# A nanobody against a DUF4258 domain-containing protein, mutation by mutation

The surface covered by the binder mixes greasy and charged ground. Target residues Ile46, Met48, Phe58, Trp79 and Leu83 offer nonpolar and aromatic contacts, while Lys11, Lys15, Lys19 and Lys82 bring positive charge. The target is a DUF4258 domain-containing protein, and the binder is a nanobody that meets it through all three of its variable loops, CDR1 to CDR3. Every structure and every binding effect described here comes from computation; none was measured in a laboratory.

Each mutant below is compared with the template, meaning the best design so far; a mutation joins the template only when the text says so. Numbering runs sequentially along each chain shown, not by an antibody scheme.

Target: MIVESIRLRRKIKEKIETKHSITLIEIEKVLLENNPKFRKAKDCFIGMGLWKRHLTIFFNYNAKVKEAGIITAYPSSKWQIKLYKQMK

Starting nanobody, the first template: QVQLVESGGGSVQAGGSLRLSCAASGTTGFIPEWGWFRQAPGKEREGVAALLVFFDKRYYADSVKGRFTVSLDNAKNTVYLQMNSLKPEDTALYYCAAIVLRIYSPDDRDPNYYWGQGTQVTVSA

Predicted complex (target, then binder):
């Protein structure tokens, strides 16, 4: 999977910034550049990666335009970091 | 108001088994990760088992591999820890933890992890 752009709606942006101090720039760095690992969940996708800190990001993917519509993002747990290191 | 409630603790002889349960209530989101932790007196809390739901991936501490199994009943929002071949060194207060994601709530002040109150497991020689 290749992500070329991010959609981050105002309501979600406000929640993620308030709760976790996560910005659009961090999400872009993780999903577009810094060796992201992706997994398909039932109704969405999960991306994990490290820029300044390790993030876990849930998103909807539009394959026609390679756009990730962000559902939520948070700092990864210890177990998610361990999984990331084990993924290819 | 997300609440995690553990149950199934108790006293058992070495070699015995116990099954711990943790039920999540009050959630309007989803739970991508469950964890079991334990804390013995005078020791730091340690991770025992984890379930990364969307990856179908289970992790165990080395001290419990092959003896403990984590499982999930997603319909009941309940995670289990099956503990077999129990040893005195498994004696601890066992905690359930979960990451709960509340979708589209700007007033969500919940932490990344929610924790249960703990359930005591005592294994006698």
């Amino acid at each position: 999977m290749i992500v070329e752009s991010i959609r981050l709606r105002r309501k979600i942006k406000e929640k993620i910034e308030t709760k976790h101090s996560i910005t659009l720039i961090e999400i872009e760095k993780v999903l577009l550049e810094n060796n992201p690992k992706f997994r398909k969940a039932k109704d969405c996708f999960i991306g994990m990666g490290l820029w300044k800190r390790h993030l876990t990001i849930f998103f909807n993917y539009n394959a026609k335009v390679k756009e990730a519509g962000i559902i939520t993002a948070y700092p990864s747990s210890k177990w998610q970091i361990k999984l990331y290191k084990q993924m290819k | 108001q997300v609440q995690l409630v553990e149950s199934g603790g108790g006293s058992v002889q070495a070699g015995g088994s116990l099954r711990l349960s943790c039920a999540a209530s009050g959630t309007t989101g989803f739970i991508p990760e469950w964890g079991w932790f334990r804390q013995a007196p005078g020791k730091e809390r340690e991770g025992v088992a984890a379930l990364l739901v969307f990856f179908d991936k289970r992790y165990y501490a080395d001290s419990v591999k092959g003896r403990f199994t984590v499982s999930l009943d997603n319909a009941k929002n309940t995670v289990y820890l099956q503990m077999n071949s129990l040893k005195p060194e498994d004696t601890a207060l066992y905690y359930c933890a979960a990451i709960v994601l509340r979708i589209y709530s700007p007033d969500d002040r919940d932490p990344n992890y929610y924790w249960g109150q703990g359930t005591q497991v005592t294994v006698s020689a």

1. The first mutant carries Tyr59Arg, in CDR2. The mutation is predicted to be harmful, and the template stays as it is. Tyr59 lies against target residues Trp79, Lys82, Leu83 and Gln86, and its side chain hydrogen-bonds to the backbone of Leu83 and to Gln86. Arg59 cannot be placed reliably in the model, so its own contacts are unknown. A likely reason for the loss is that arginine gives up the aromatic ring and brings positive charge close to Lys82.

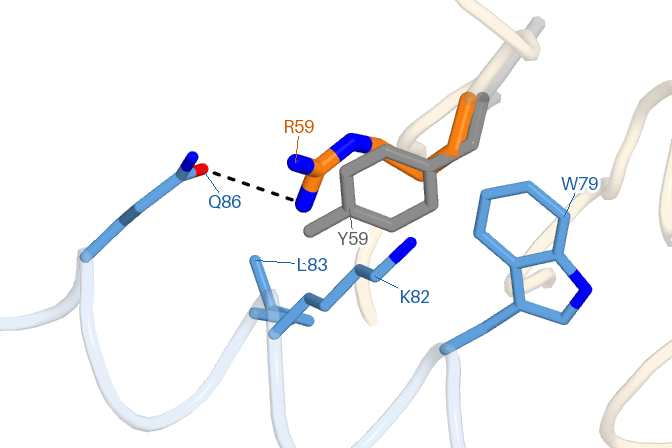
Close-up of Tyr59Arg with target residues Trp79, Lys82, Leu83 and Gln86; the old side chain is gray, the new one orange and the target blue. In every panel, a dashed line is a polar contact in that particular model; the text goes by what most predictions agree on, which may be fewer bonds.

2. Next comes Asn112Asp, near the end of CDR3. This mutation is predicted to be helpful and is carried forward. Asn112 only grazes the target at Lys19, His20, Tyr74 and Pro75, and Asp112 keeps just a light touch on Lys19. The negative charge probably suits that lysine, though so slight a contact leaves doubt. Elsewhere in the binder, Phe30 shifts from the target's Phe58 to Lys42 and Asp43, and Asp107 gains a hydrogen bond to Asn60.

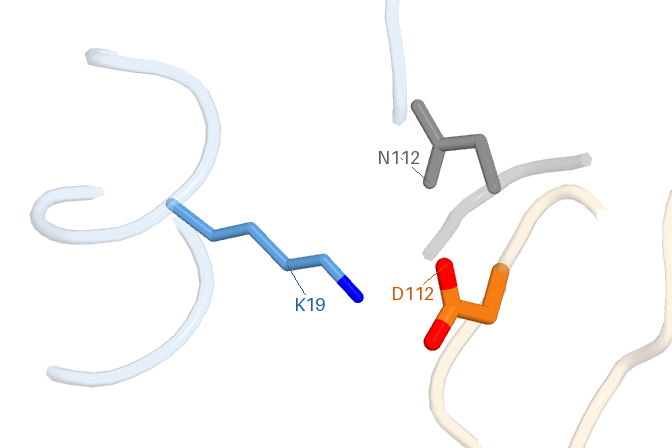
Close-up of Asn112Asp with target residue Lys19, the old binder laid onto the new pose.

3. Glu33Leu changes a CDR1 residue. The mutation is predicted to be very harmful, so the template is kept. Glu33 hydrogen-bonds to the target's Ser77 and rests against Trp79. The model gives no trustworthy position for Leu33. Leucine's nonpolar side chain cannot make the hydrogen bond to Ser77, which may account for much of the loss.

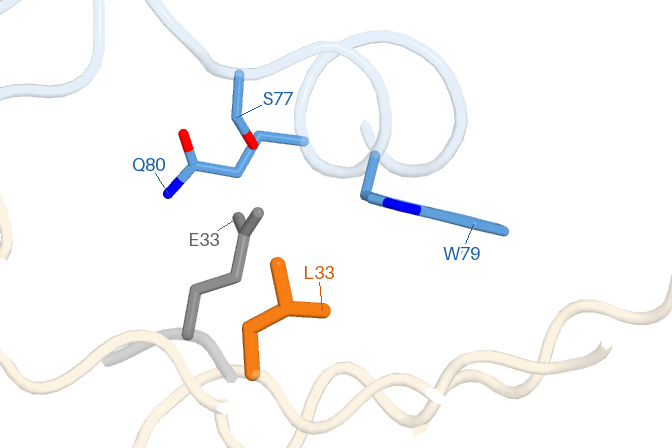
Close-up of Glu33Leu with target residues Ser77, Trp79 and Gln80.

4. In CDR3, Leu101Tyr replaces an aliphatic side chain with an aromatic one. It is predicted to be very harmful, and the template does not change. Leu101 sits against Phe58 of the target, a nonpolar contact. Where Tyr101 goes is uncertain in the model; perhaps the spot has no room for a larger side chain that also carries a polar hydroxyl.

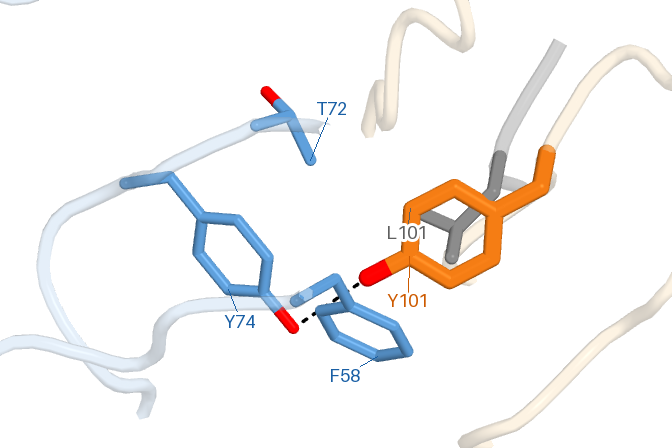
Close-up of Leu101Tyr with target residues Phe58, Thr72 and Tyr74.

5. Leu101Ile tests the same position with a side chain of equal size but different branching. This mutation too is predicted to be harmful, and it is dropped. Ile101 still meets Phe58, so the direct contact does not explain the result. The differences lie elsewhere: Phe30 swings back from Lys42 and Asp43 to Phe58, and Asp107 loses its hydrogen bond to Asn60. The changed branching may disturb the loop, but that is only a guess.

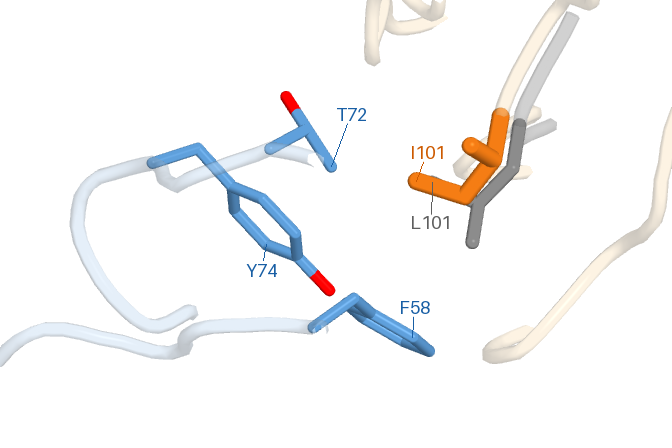
Close-up of Leu101Ile with target residues Phe58, Thr72 and Tyr74.

6. Arg109Tyr lies in the middle of CDR3. The mutation is predicted to be helpful and enters the template. Arg109 forms a salt bridge with the target's Asp43, touches Ile71, and hydrogen-bonds through its backbone to Lys15 and Thr72. Tyr109 keeps both backbone bonds, gives up the salt bridge, and spreads over Phe58, Ile71 and Thr72. The aromatic ring's broader contact with this largely nonpolar patch plausibly outweighs the lost charge pair. Two minor contacts also go, Phe30 with Asp43 and Asp110 with Lys15.

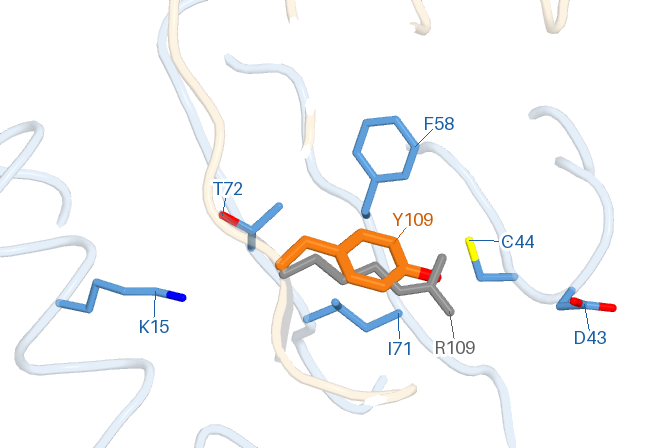
Close-up of Arg109Tyr with target residues Lys15, Asp43, Cys44, Phe58, Ile71 and Thr72.

7. The mutant with Pro111His alters the later part of CDR3. It is predicted to be harmful, so proline remains. Pro111 hydrogen-bonds through its backbone to Lys19 and lies against Thr72 and Tyr74. His111 keeps the backbone bond and the Tyr74 contact and adds contact and a hydrogen bond with His20, but leaves Thr72. Meanwhile Glu33 loses its contact with Trp79, and Tyr109 its backbone bond to Thr72. Replacing rigid proline may let the loop shift, at a cost the new bond does not repay.

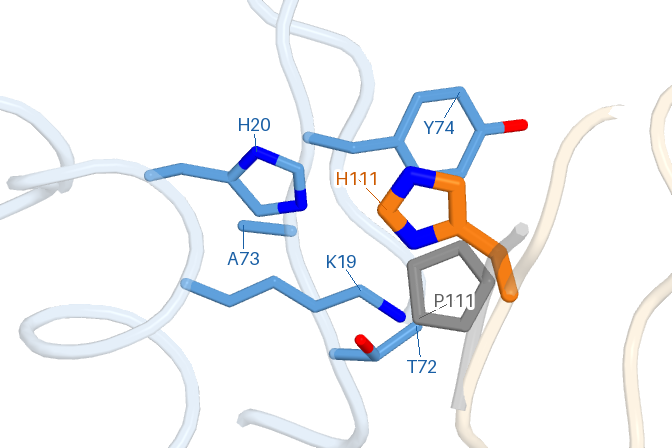
Close-up of Pro111His with target residues Lys19, His20, Thr72, Ala73 and Tyr74.

8. Leu52Ile is a conservative swap in CDR2. Even so, it is predicted to be harmful, and the template stands. Leu52 touches Trp79, Gln80 and Leu83 of the target, and Ile52 touches the same three. The contacts therefore do not explain the loss.

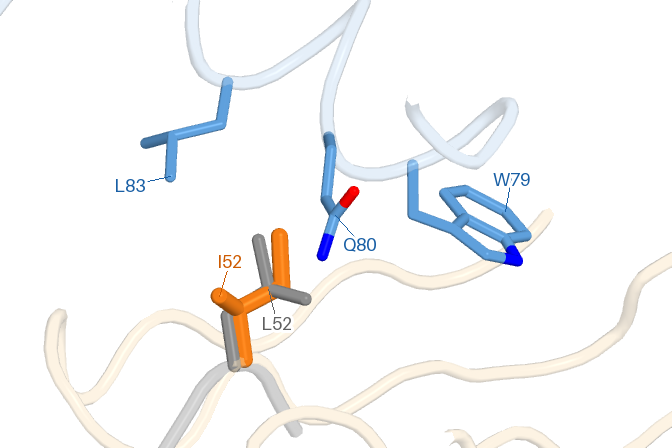
Close-up of Leu52Ile with target residues Trp79, Gln80 and Leu83.

9. In CDR1, Phe30Leu trades an aromatic side chain for a smaller aliphatic one. The mutation is predicted to be helpful and becomes part of the template. By this stage Phe30 has only a faint contact with the target's Lys42, whereas Leu30 sits firmly against it. The smaller nonpolar side chain may simply settle better beside the lysine.

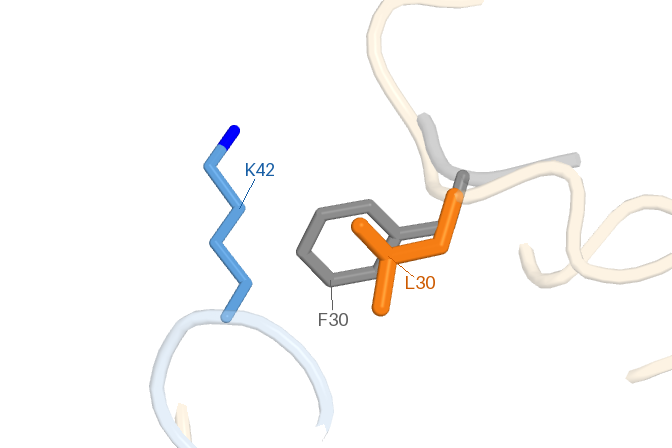
Close-up of Phe30Leu with target residue Lys42.

10. Leu52Val returns to CDR2 with a shorter side chain. It is predicted to be harmful and is not kept. Val52 holds on to Leu83 but no longer reaches Trp79 or Gln80, as its smaller size would suggest. Nearby, Tyr59 loses both its hydrogen bond and its packing contact with Gln86.

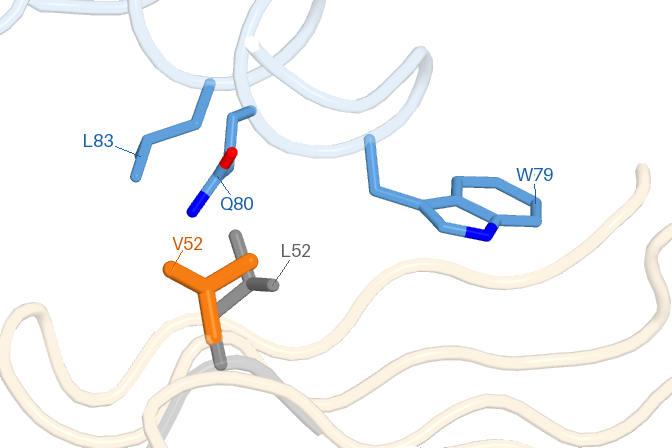
Close-up of Leu52Val with target residues Trp79, Gln80 and Leu83.

11. Asp108Val removes a charge from CDR3. The mutation is predicted to be harmful, and aspartate stays. Asp108 forms salt bridges with Lys11 and Lys15 and also touches Ile12; Val108 retains only Ile12. Losing negative charge between two lysines is the likely reason. Leu101 gains contacts with Thr72 and Tyr74, and Glu33 a hydrogen bond to Gln80, yet Pro106 loses its backbone bond to Asn60 and Pro111 its contact with Thr72.

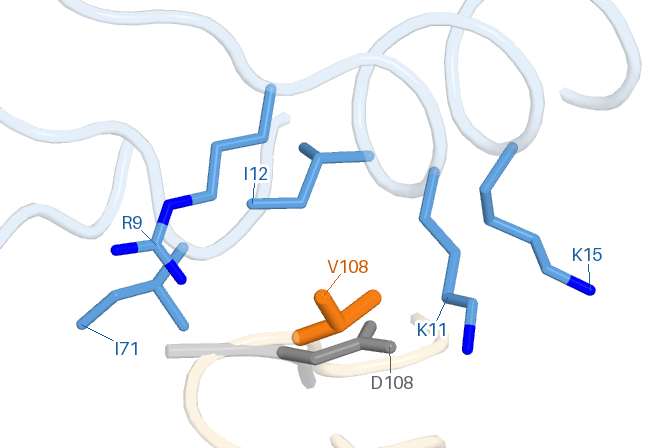
Close-up of Asp108Val with target residues Arg9, Lys11, Ile12, Lys15 and Ile71.

12. The next mutant has Pro106His, also in CDR3. It is predicted to be harmless, about level with the template, which is left unchanged. Pro106 meets the target through a backbone hydrogen bond to Asn60, and His106 makes the same bond. With the contact coming from the backbone, the side chain probably matters little.

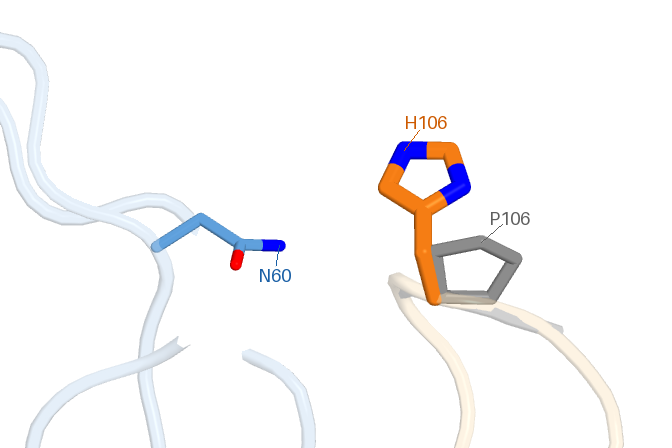
Close-up of Pro106His with target residue Asn60.

13. Tyr113Trp enlarges an aromatic residue at the end of CDR3. This mutation is predicted to be harmless, and the template again stays put. Tyr113 has no lasting contact with the target, and Trp113 only brushes Ser77. Glu33 loses its contact with Trp79, with no clear predicted penalty. A position this peripheral likely has little influence.

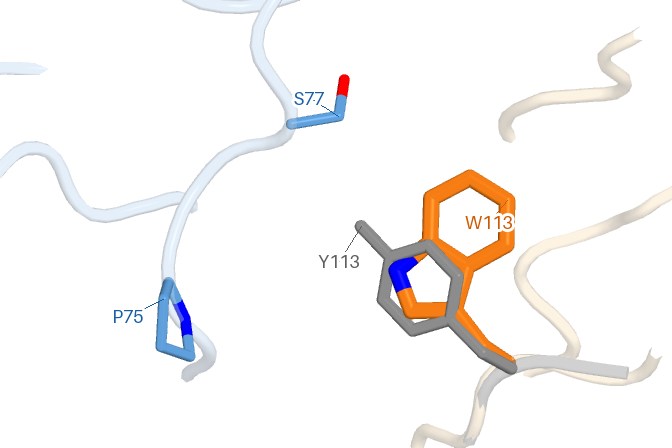
Close-up of Tyr113Trp with target residues Pro75 and Ser77.

14. Asp107Gly strips the side chain from a CDR3 residue. It is predicted to be very harmful and is rejected. Asp107 forms a salt bridge with the target's Arg9; Gly107 has nothing to offer that arginine and makes only faint contact with Ile12 and Ile71. Pro106 also loses its backbone bond to Asn60, and Asp108 its contact with Ile12. The missing polar side chain is the likeliest cause, perhaps aided by glycine's flexibility.

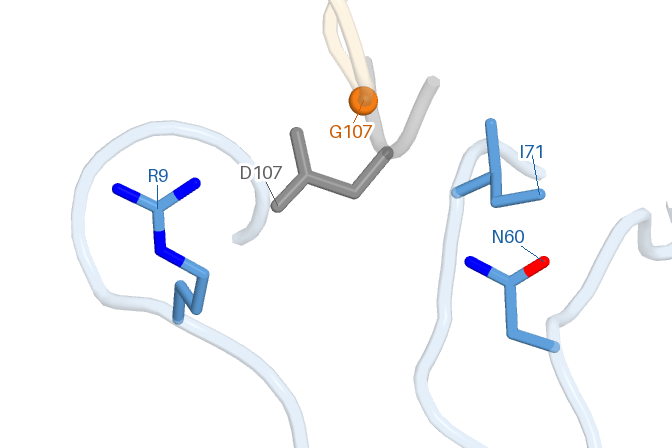
Close-up of Asp107Gly with target residues Arg9, Asn60 and Ile71.

15. With Ala50Leu, a small CDR2 residue becomes a larger one. The mutation is predicted to be harmful, so alanine is retained. Ala50 touches only Trp79, while Leu50 reaches Trp79, Gln80 and Leu83. Phe55 also gains Lys37, and Tyr109 gains Phe58. Against this, Glu33 and Leu52 both lose Trp79, and Phe55 loses Leu83. The bulkier side chain seems to crowd its neighbors off the surface they share.

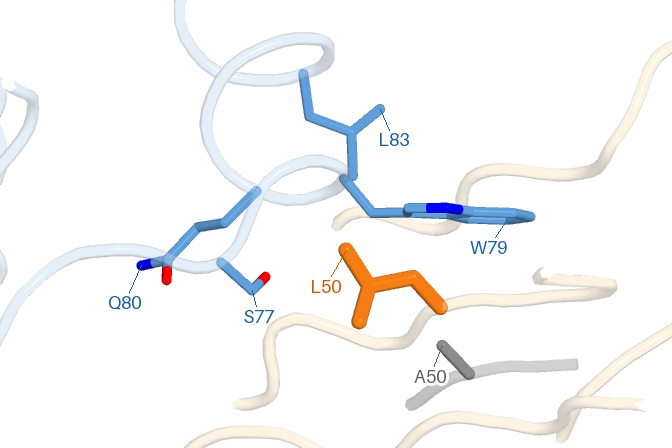
Close-up of Ala50Leu with target residues Ser77, Trp79, Gln80 and Leu83.

16. Asp107Ser puts a small polar side chain at the position already tried with glycine. It is predicted to be harmless, neither better nor worse than the template, and is not adopted. Ser107 replaces the salt bridge to Arg9 with a hydrogen bond. Together with the glycine result, this suggests that a polar partner for Arg9 matters more than a full charge.

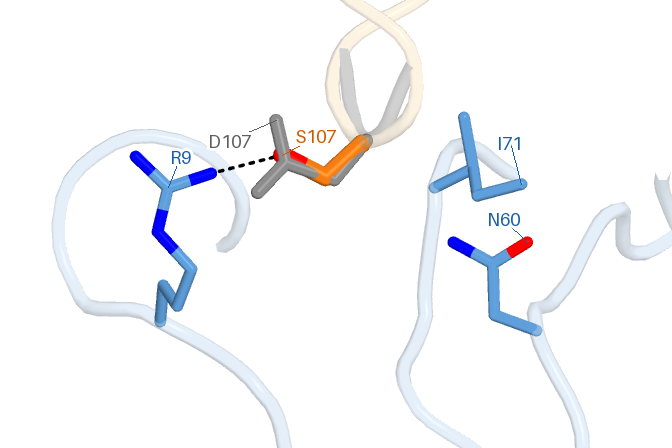
Close-up of Asp107Ser with target residues Arg9, Asn60 and Ile71.

The best design is therefore the template carrying Asn112Asp + Arg109Tyr + Phe30Leu, and it is predicted to bind far better than the starting nanobody.

Final nanobody: QVQLVESGGGSVQAGGSLRLSCAASGTTGLIPEWGWFRQAPGKEREGVAALLVFFDKRYYADSVKGRFTVSLDNAKNTVYLQMNSLKPEDTALYYCAAIVLRIYSPDDYDPDYYWGQGTQVTVSA

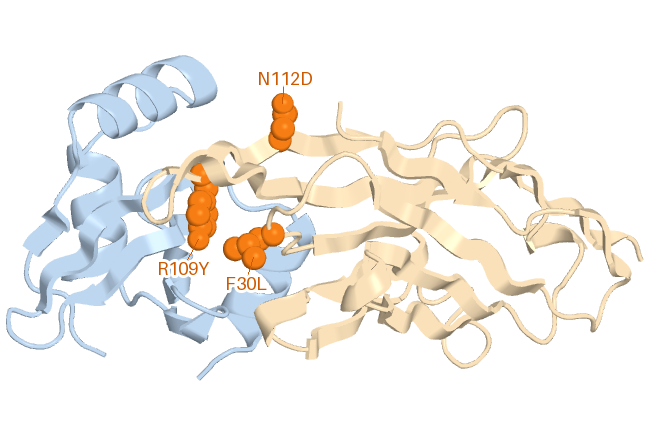
The whole final complex, with the target pale blue, the binder pale orange and the side chains that differ from the start shown as orange spheres.

What does this target want from a binder? Around its Trp79 and Leu83, the predictions favor a closely fitted CDR2: tyrosine at 59, leucine at 52 rather than isoleucine or valine, and small alanine at 50. Phe54 and Phe55 cover the neighboring nonpolar ground, including Ile46, but were never varied, so their importance is only inferred from their contacts. In CDR1, glutamate at 33 answers Ser77 and Trp79, and leucine does better than phenylalanine at 30, beside Lys42.

In CDR3, leucine at 101 suits Phe58 better than tyrosine or isoleucine, and tyrosine at 109 beats arginine over Ile71 and Thr72. The basic residues call for acidic or polar partners: aspartate at 108 for Lys11 and Lys15, and aspartate or serine at 107 for Arg9. Aspartate at 112, near Lys19, is also favored, though its contact is slight. Proline is preferred over histidine at 111, while 106 and 113 tolerated the one change tried at each.

The predictions advise against placing arginine at 59, removing the polar side chain at 33 or 107, or adding bulk at 50. They also warn that extra contacts do not guarantee a gain, and that a swap as mild as leucine to isoleucine can cost predicted binding even when the contacts look the same.